# Side-chain changes in a minibinder for signal peptidase I

The target was signal peptidase I from Bacteriovorax sp. Seq25_V.

Target sequence: MELISIKDYIERIMDKNEFQILKEEIKLKNLEVDIISDSMGPYIKVGQAVEVTRVDDEFLKPFDIIIFRGVNNKLICHFILKVIDDYIITCSTKNIKNRDLPILKDNLLGKVVGIELPFFIKLKVFFYYLFS

Starting binder: DEDVLVGPYERLYGLLPPAVQEAFSRFMAVKEEARRELIAALREGRGSQEELQRRYRERERRALDRL

Folding the sequences together gives this model.
């Protein structure tokens, strides 16, 4: 075993294990998490706590609000535009014209429960991508 | 670009050697206090999201550097 500093050891453990621990925890019970950005505004407010449930791949639908691991191990809360094979395409309500980079389903943490996008937003998004 | 913060992870404690667990506990206590302050400030509209997240990450980094 290589000698490393306590700081380096803790950083390594957190970087490698944090998301996987969350994926195991959500199998046991829903998670409560805090939203710290306005990317899903005004429908999810900054500072709002939300409940997240595990969801099987086959039950993912357009407009589901999901939490997933983005680049640099950052947790992102956006909604589904489309599910293609092993990939999920998402975007934010603040920028519906800008598709996120596709994510692998392995990076899915779960689905936000108790919050649904209003029908008029679903229509706006649907027609935008129909004509584009 | 970061949308979500989660709370502390008791299962992560079990992955650590006993000699490291006390240091991790001290770090996590600072991190949790910083998280609660961030969330409170966001809910009260005290400052910009970018500045508050930057302050949170600075506190986290300093707490880690003190290990």
């Amino acid at each position: 075993m290589e000698l490393i500093s306590i700081k380096d050891y803790i950083e390594r453990i957190m970087d490698k294990n944090e998301f996987q621990i969350l994926k195991e925890e959500i199998k046991l019970k829903n998670l409560e998490v805090d939203i710290i950005s306005d990317s899903m505004g005004p429908y999810i407010k900054v500072g709002q706590a939300v409940e997240v449930t595990r969801v099987d791949d086959e039950f993912l639908k357009p407009f589901d609000i999901i939490i997933f691991r983005g680049v640099n191990n950052k947790l992102i809360c956006h909604f589904i535009l489309k599910v293609i094979d092993d990939y999920i395409i998402t975007c934010s309500t603040k920028n519906i014209k800008n598709r996120d980079l596709p994510i692998l389903k392995d990076n899915l943490l779960g689905k936000v429960v108790g919050i649904e996008l209003p029908f008029f937003i679903k229509l706006k998004v649907f027609f935008y991508y129909l004509f584009s | 670009d970061e949308d979500v913060l989660v709370g502390p992870y008791e299962r992560l404690y079990g992955l650590l050697p006993p000699a490291v667990q006390e240091a991790f506990s001290r770090f996590m206590a600072v991190k949790e206090e910083a998280r609660r302050e961030l969330i409170a400030a966001l809910r009260e509209g005290r400052g910009s999201q970018e500045e508050l997240q930057r302050r949170y990450r600075e506190r986290e980094r300093r707490a880690l550097d003190r290990l």

All structures and outcomes below were computational predictions, not laboratory measurements.

## L to I at position 16

Binder L16, in the loop after helix 1, touched target Y9 and I13. The change was predicted to stabilize the complex and became the running best. I16 kept only I13, but binder L15 gained target I13 and binder L67 gained target I6, while binder V20 lost target I10. Isoleucine's branching may have adjusted the surrounding hydrophobic packing.

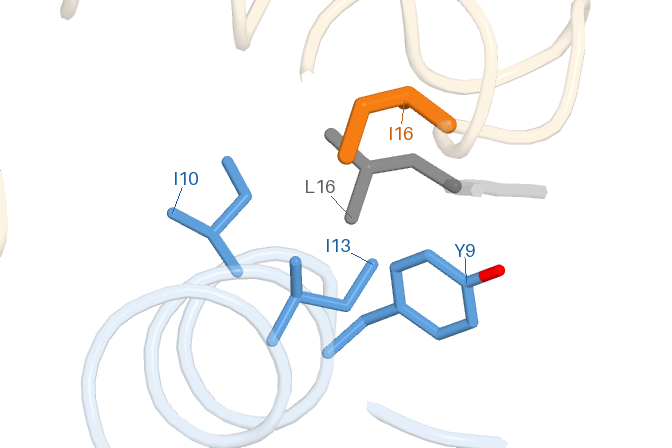
L to I at position 16 (old side chain gray, new orange), with target Y9, I10 and I13 in blue. Dashes in these pictures mark polar contacts in a single prediction; the discussion ignores those that don't recur across predictions.

## R to K at position 57, L to M at position 67

Binder R57, in helix 3, had no lasting contact, while terminal L67 lay against target I6, K7 and I10. The pair was predicted to destabilize the complex greatly. No reliable pose emerged, leaving the cause unexplained.

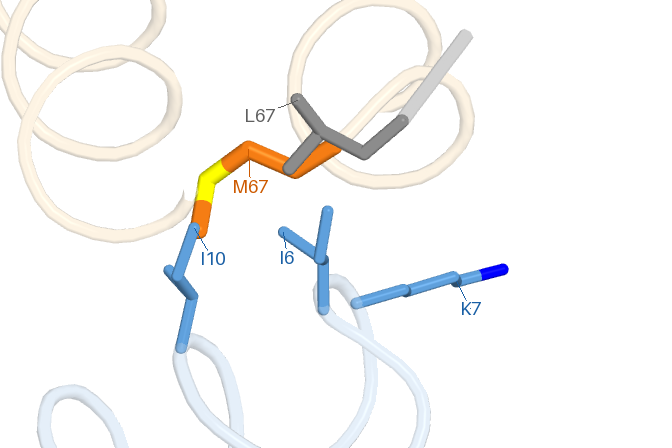
L to M at position 67, overlaid on the earlier pose, with target I6, K7 and I10.

## V to K at position 4

In the binder's opening loop, V4 nestled against target V33, I67 and L75. Lysine was predicted to destabilize the complex severely. The binder could not be placed with confidence, probably because this hydrophobic site tolerated charge poorly.

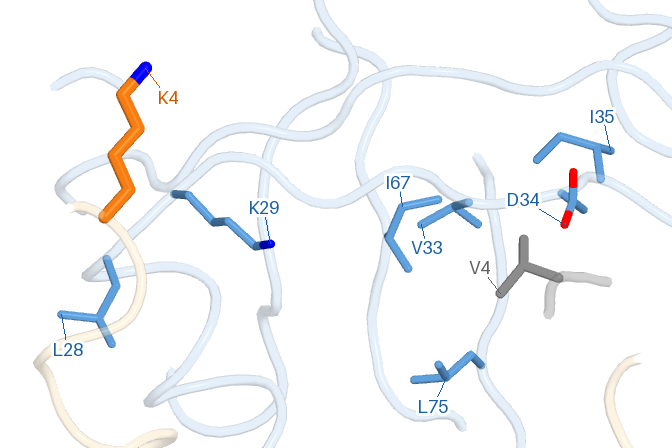
V to K at position 4, overlaid on the earlier pose, with target V33, I67 and L75.

## Q to K at position 53, E to V at position 60

In binder helix 3, Q53 touched target I36 and E60 had no steady partner. Predicted to stabilize the complex, this step became the running best. K53 hydrogen-bonded to the I36 backbone, V60 remained without contacts, and binder R11 gained a salt bridge to target E25. The added polar contacts may have helped, but neither change was isolated.

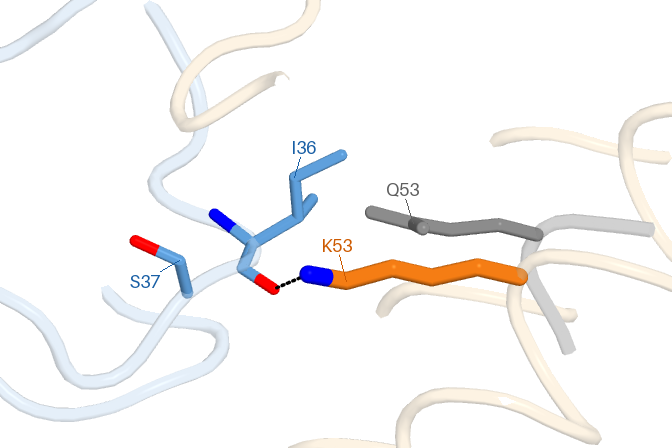
Q to K at position 53, with target I36 and S37.

## D to Y at position 65, L to Y at position 67

Near the binder's C-terminus, D65 formed a salt bridge with target K7, and L67 touched target I6, K7 and I10. The tyrosines were predicted to destabilize the complex. Y65 merely rested against K7 and Y67 disengaged, so lost charge pairing, lost packing or both were plausible causes.

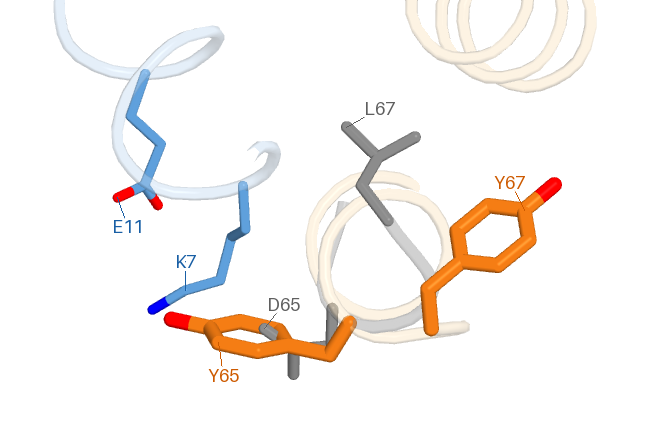
D to Y at position 65 and L to Y at position 67, with the old binder overlaid on the new pose, near target K7 and E11.

## I to L at position 16

Binder loop residue I16 contacted target I13. Restoring leucine was predicted to destabilize the complex. L16 only grazed target Y9, and binder L12 and L15 lost target M14 and N17, respectively. Despite gains elsewhere, this again suggested that isoleucine supported nearby packing.

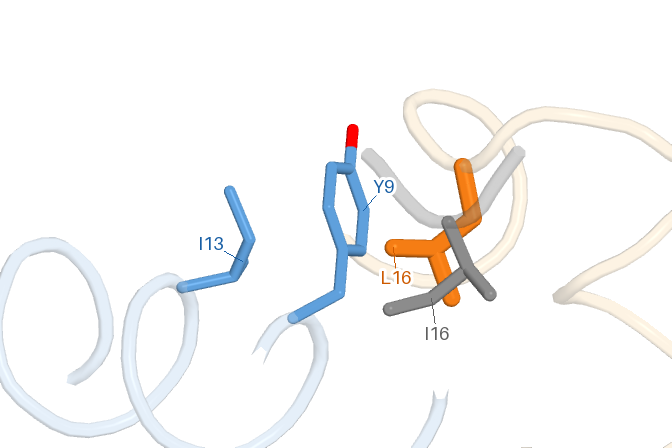
I to L at position 16, with target Y9 and I13.

## L to I at position 5, R to Y at position 35, K to F at position 53

Binder loop residue L5 paired with the backbone of target D34 and touched target I36. R35 in binder helix 2 formed a salt bridge with D34, and K53 in helix 3 bonded to the I36 backbone. Together, the changes were predicted to destabilize the complex sharply. No dependable pose resulted; removing the positive side chains may have contributed.

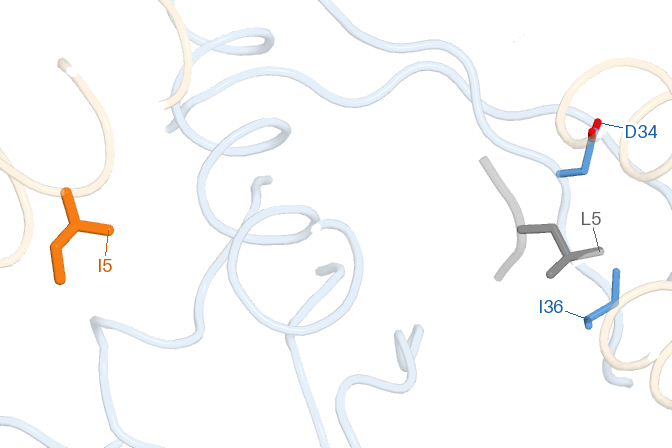
L to I at position 5, overlaid on the earlier pose, with target D34 and I36.

## Q to E at position 49

Binder Q49, in helix 3, touched target V46. Predicted stability was essentially unchanged, and the running best stayed. E49 instead touched target S37 and hydrogen-bonded to the target D38 backbone, apparently an even trade.

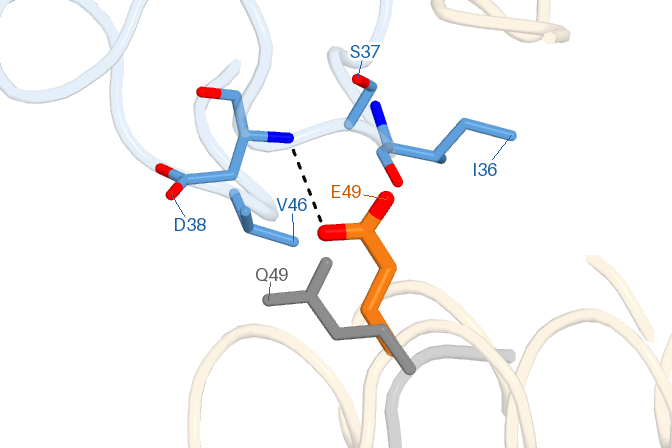
Q to E at position 49, with target S37, D38 and V46.

## I to Y at position 39, L to Y at positions 42 and 64

In binder helix 2, I39 met target D34 and G47, and L42 met target I36 and V46. In helix 3, L64 touched target K7 and E11. Strong destabilization of the complex was predicted. The placement was uncertain, perhaps because the bulkier rings crowded the interface.

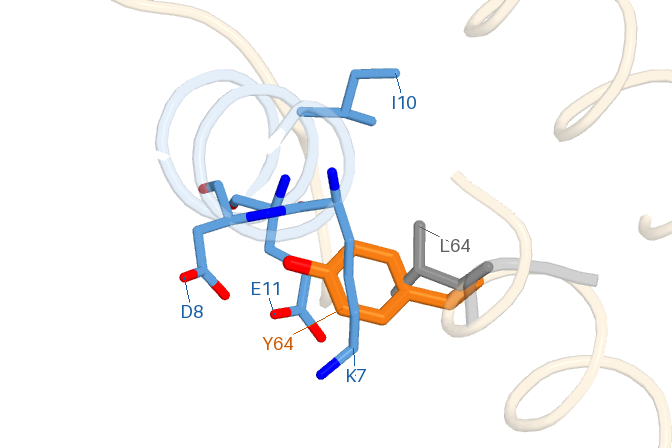
L to Y at position 64, overlaid on the earlier pose, with target K7, I10 and E11.

## L to M at positions 5 and 12

Binder loop residue L5 contacted target D34 and I36, and L12 in helix 1 touched target M14 and I21. The methionines were predicted to leave stability about the same and were not retained. M5 preserved its contacts and M12 also reached target N17 and E18, but binder Y9 lost E18, possibly offsetting the gain.

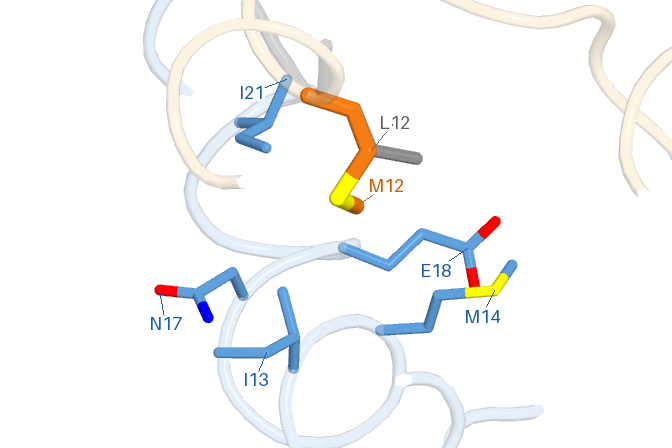
L to M at position 12, with target M14, N17, E18 and I21.

## Y to I at position 9, V to A at position 20, Q to E at position 49

Binder loop residue Y9 hydrogen-bonded to target E18 and touched target I21 and L22. Binder V20 in helix 2 met target I6 and Y9, and Q49 in helix 3 met target V46. The combination was predicted to stabilize the complex and became the running best. I9 kept the packing without the hydrogen bond, A20 lost contact, and E49 again engaged target S37 and D38. Binder L12 also gained E18. Since E49 alone had been neutral, the benefit may have involved the smaller side chains at 9 or 20.

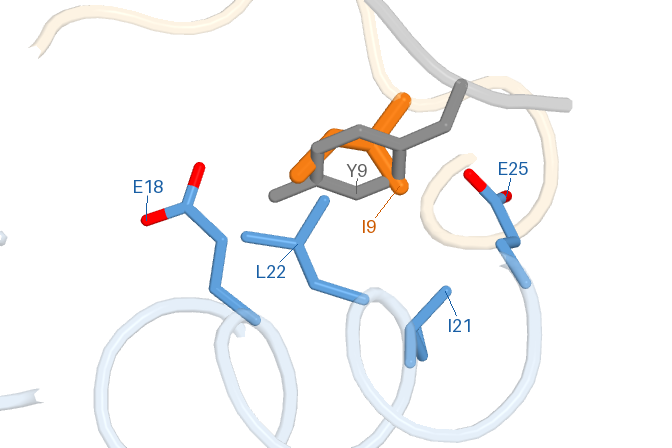
Y to I at position 9, with target E18, I21 and L22.

## D to S at position 3, F to I at position 24, I to A at position 39

Binder loop residue D3 hydrogen-bonded to target S37, S39 and the backbones of I36, L75 and C77. In binder helix 2, F24 covered target I10 and M14, and I39 touched target D34. This step was predicted to destabilize the complex markedly. It yielded no trustworthy pose; the smaller residues may have sacrificed both bonding and packing.

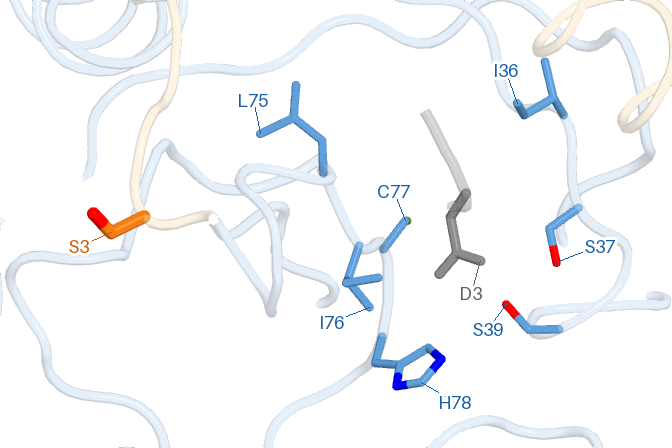
D to S at position 3, overlaid on the earlier pose, with target S37, S39 and C77.

## D to I at position 3, F to M at position 24, D to E at position 65

Binder D3 held its polar network, F24 touched target I10 and M14, and D65 paired with target K7. A large destabilization of the complex was predicted. Of its hydrogen bonds, position 3 kept only the backbone link to target I36. M24 retained its partners, but E65 lost the salt bridge. The missing polar contacts were the likely cause.

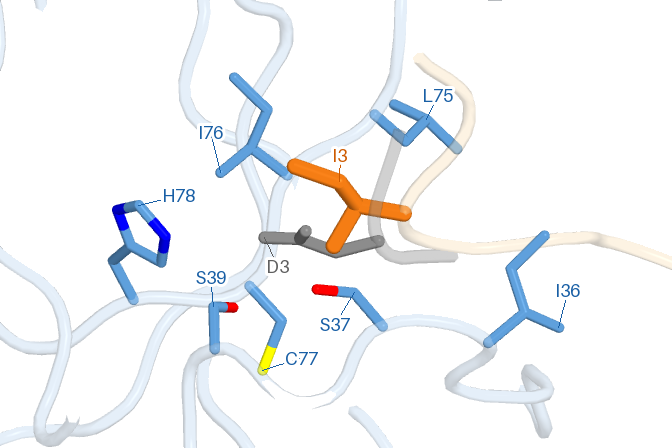
D to I at position 3, with target I36, S37, S39 and C77.

## D to I at position 3, I to F at position 9, L to F at position 67

Outside the binder's helices, D3 bonded around target S37 and S39, I9 touched target E18, I21 and L22, and L67 met target K7 and I10. These changes were predicted to destabilize the complex substantially. I3 again lost most hydrogen bonds, F9 retained only L22, and F67 added target I6. The recurring loss implicated position 3 without isolating it.

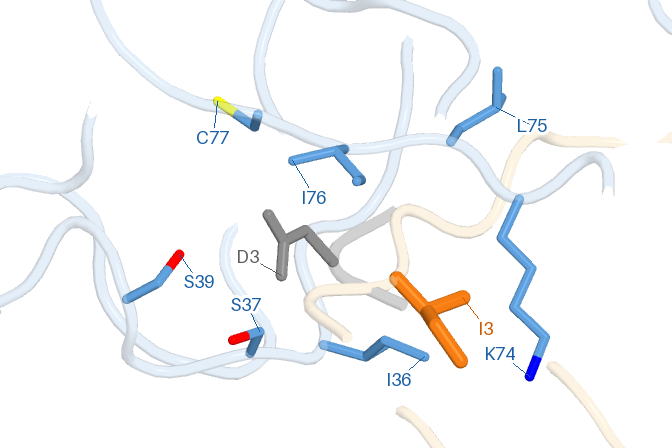
D to I at position 3, with target I36, S37, S39 and K74.

## E to I at position 2, D to P at position 3, L to A at position 42

Binder loop residue E2 touched target I36 and K74, D3's backbone paired with target I36 and L75, and L42 in helix 2 met target I36 and V46. The prediction was a heavily destabilized complex. No pose was credible. Proline, lacking a backbone NH, may have disrupted the pairing, and alanine offered less packing surface.

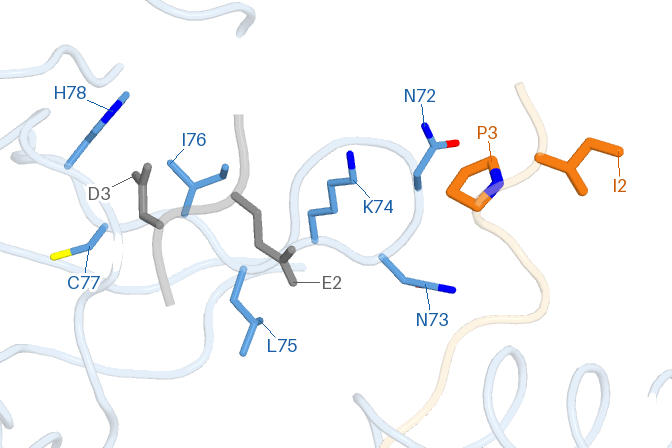
E to I at position 2 and D to P at position 3, overlaid on the earlier pose, with target K74, L75 and C77.

## R to Y at position 11, M to Y at position 28, I to Q at position 39

Binder R11, in helix 1, lay against target I21 and E25. In helix 2, M28 brushed target M14 and I39 touched target D34. The set was predicted to destabilize the complex greatly. Without a reliable pose, the cause remained unresolved.

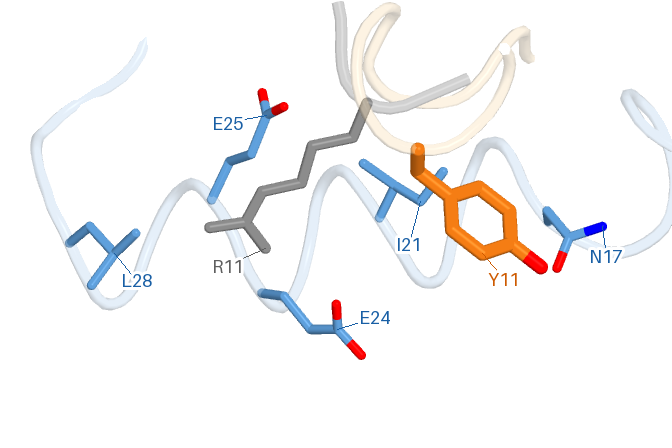
R to Y at position 11, overlaid on the earlier pose, with target I21 and E25.

## I to H at position 39, E to N at position 49

Binder I39 in helix 2 touched target D34, while E49 in helix 3 engaged target S37 and D38. The changes were predicted to destabilize the complex. H39 gained a hydrogen bond to the target G47 backbone, but N49 touched only target V46 and binder R43 lost its D34 salt bridge. These losses may have outweighed the new bond.

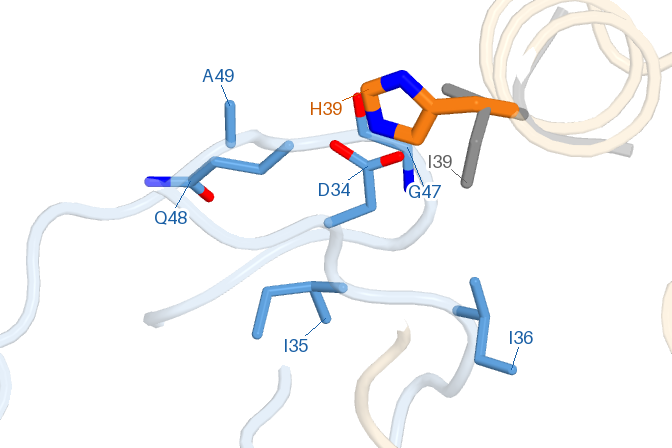
I to H at position 39, with target D34 and G47.

## D to E at position 3, L to K at position 42

Binder loop residue D3 bonded to target S37, S39 and C77, and L42 in helix 2 covered target I36 and V46. Severe destabilization of the complex was predicted. The pose was indeterminate; glutamate may have been too long for the network, or lysine too polar for the hydrophobic patch.

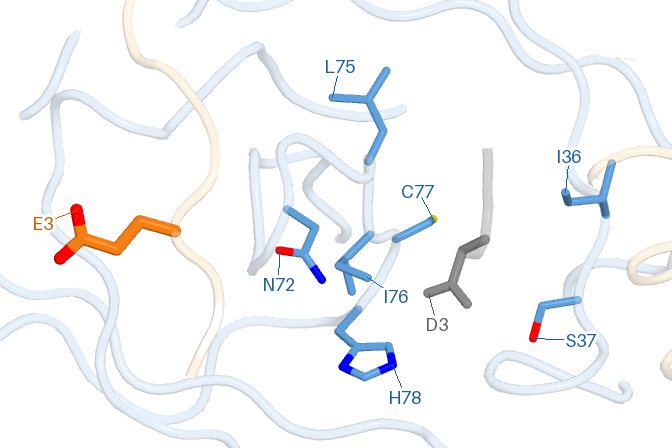
D to E at position 3, overlaid on the earlier pose, with target I36, S37 and C77.

## The resulting design and the target's preferences

The best design carried I9, I16, A20, E49, K53 and V60. It had a confidently modelled interface and was predicted to stabilize the complex far more than the starting binder.

Final binder: DEDVLVGPIERLYGLIPPAAQEAFSRFMAVKEEARRELIAALREGRGSEEELKRRYRERVRRALDRL

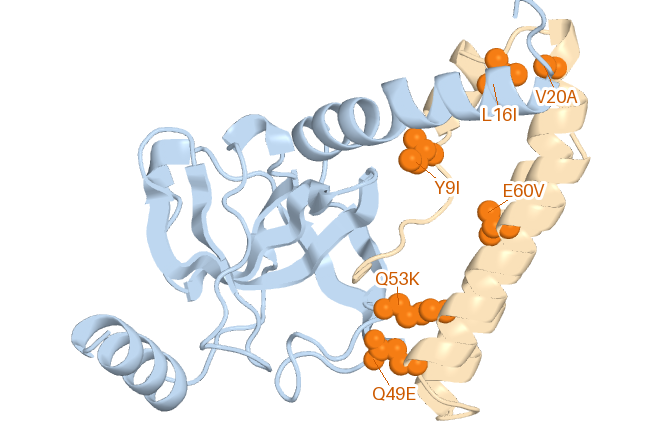
The final complex, with the target pale blue, the binder pale orange and changed side chains as orange spheres.

The predictions favored keeping binder residues 3 to 5 paired with the target backbone at D34, I36 and L75, with aspartate at 3 for target S37, S39 and C77, and valine at 4 for target V33, I67 and L75. They also favored hydrophobic side chains at binder positions 9, 12, 16, 24, 42 and 67, with isoleucine preferred to leucine at 16. The best design placed binder R35 and R43 against target D34, binder K53 against the target I36 backbone, and binder D65 against target K7.

The predictions argued against lysine at binder position 4. They also disfavored replacing binder D3, I39 or L42, or adding aromatic rings at the interface, although those changes were only tested in combinations.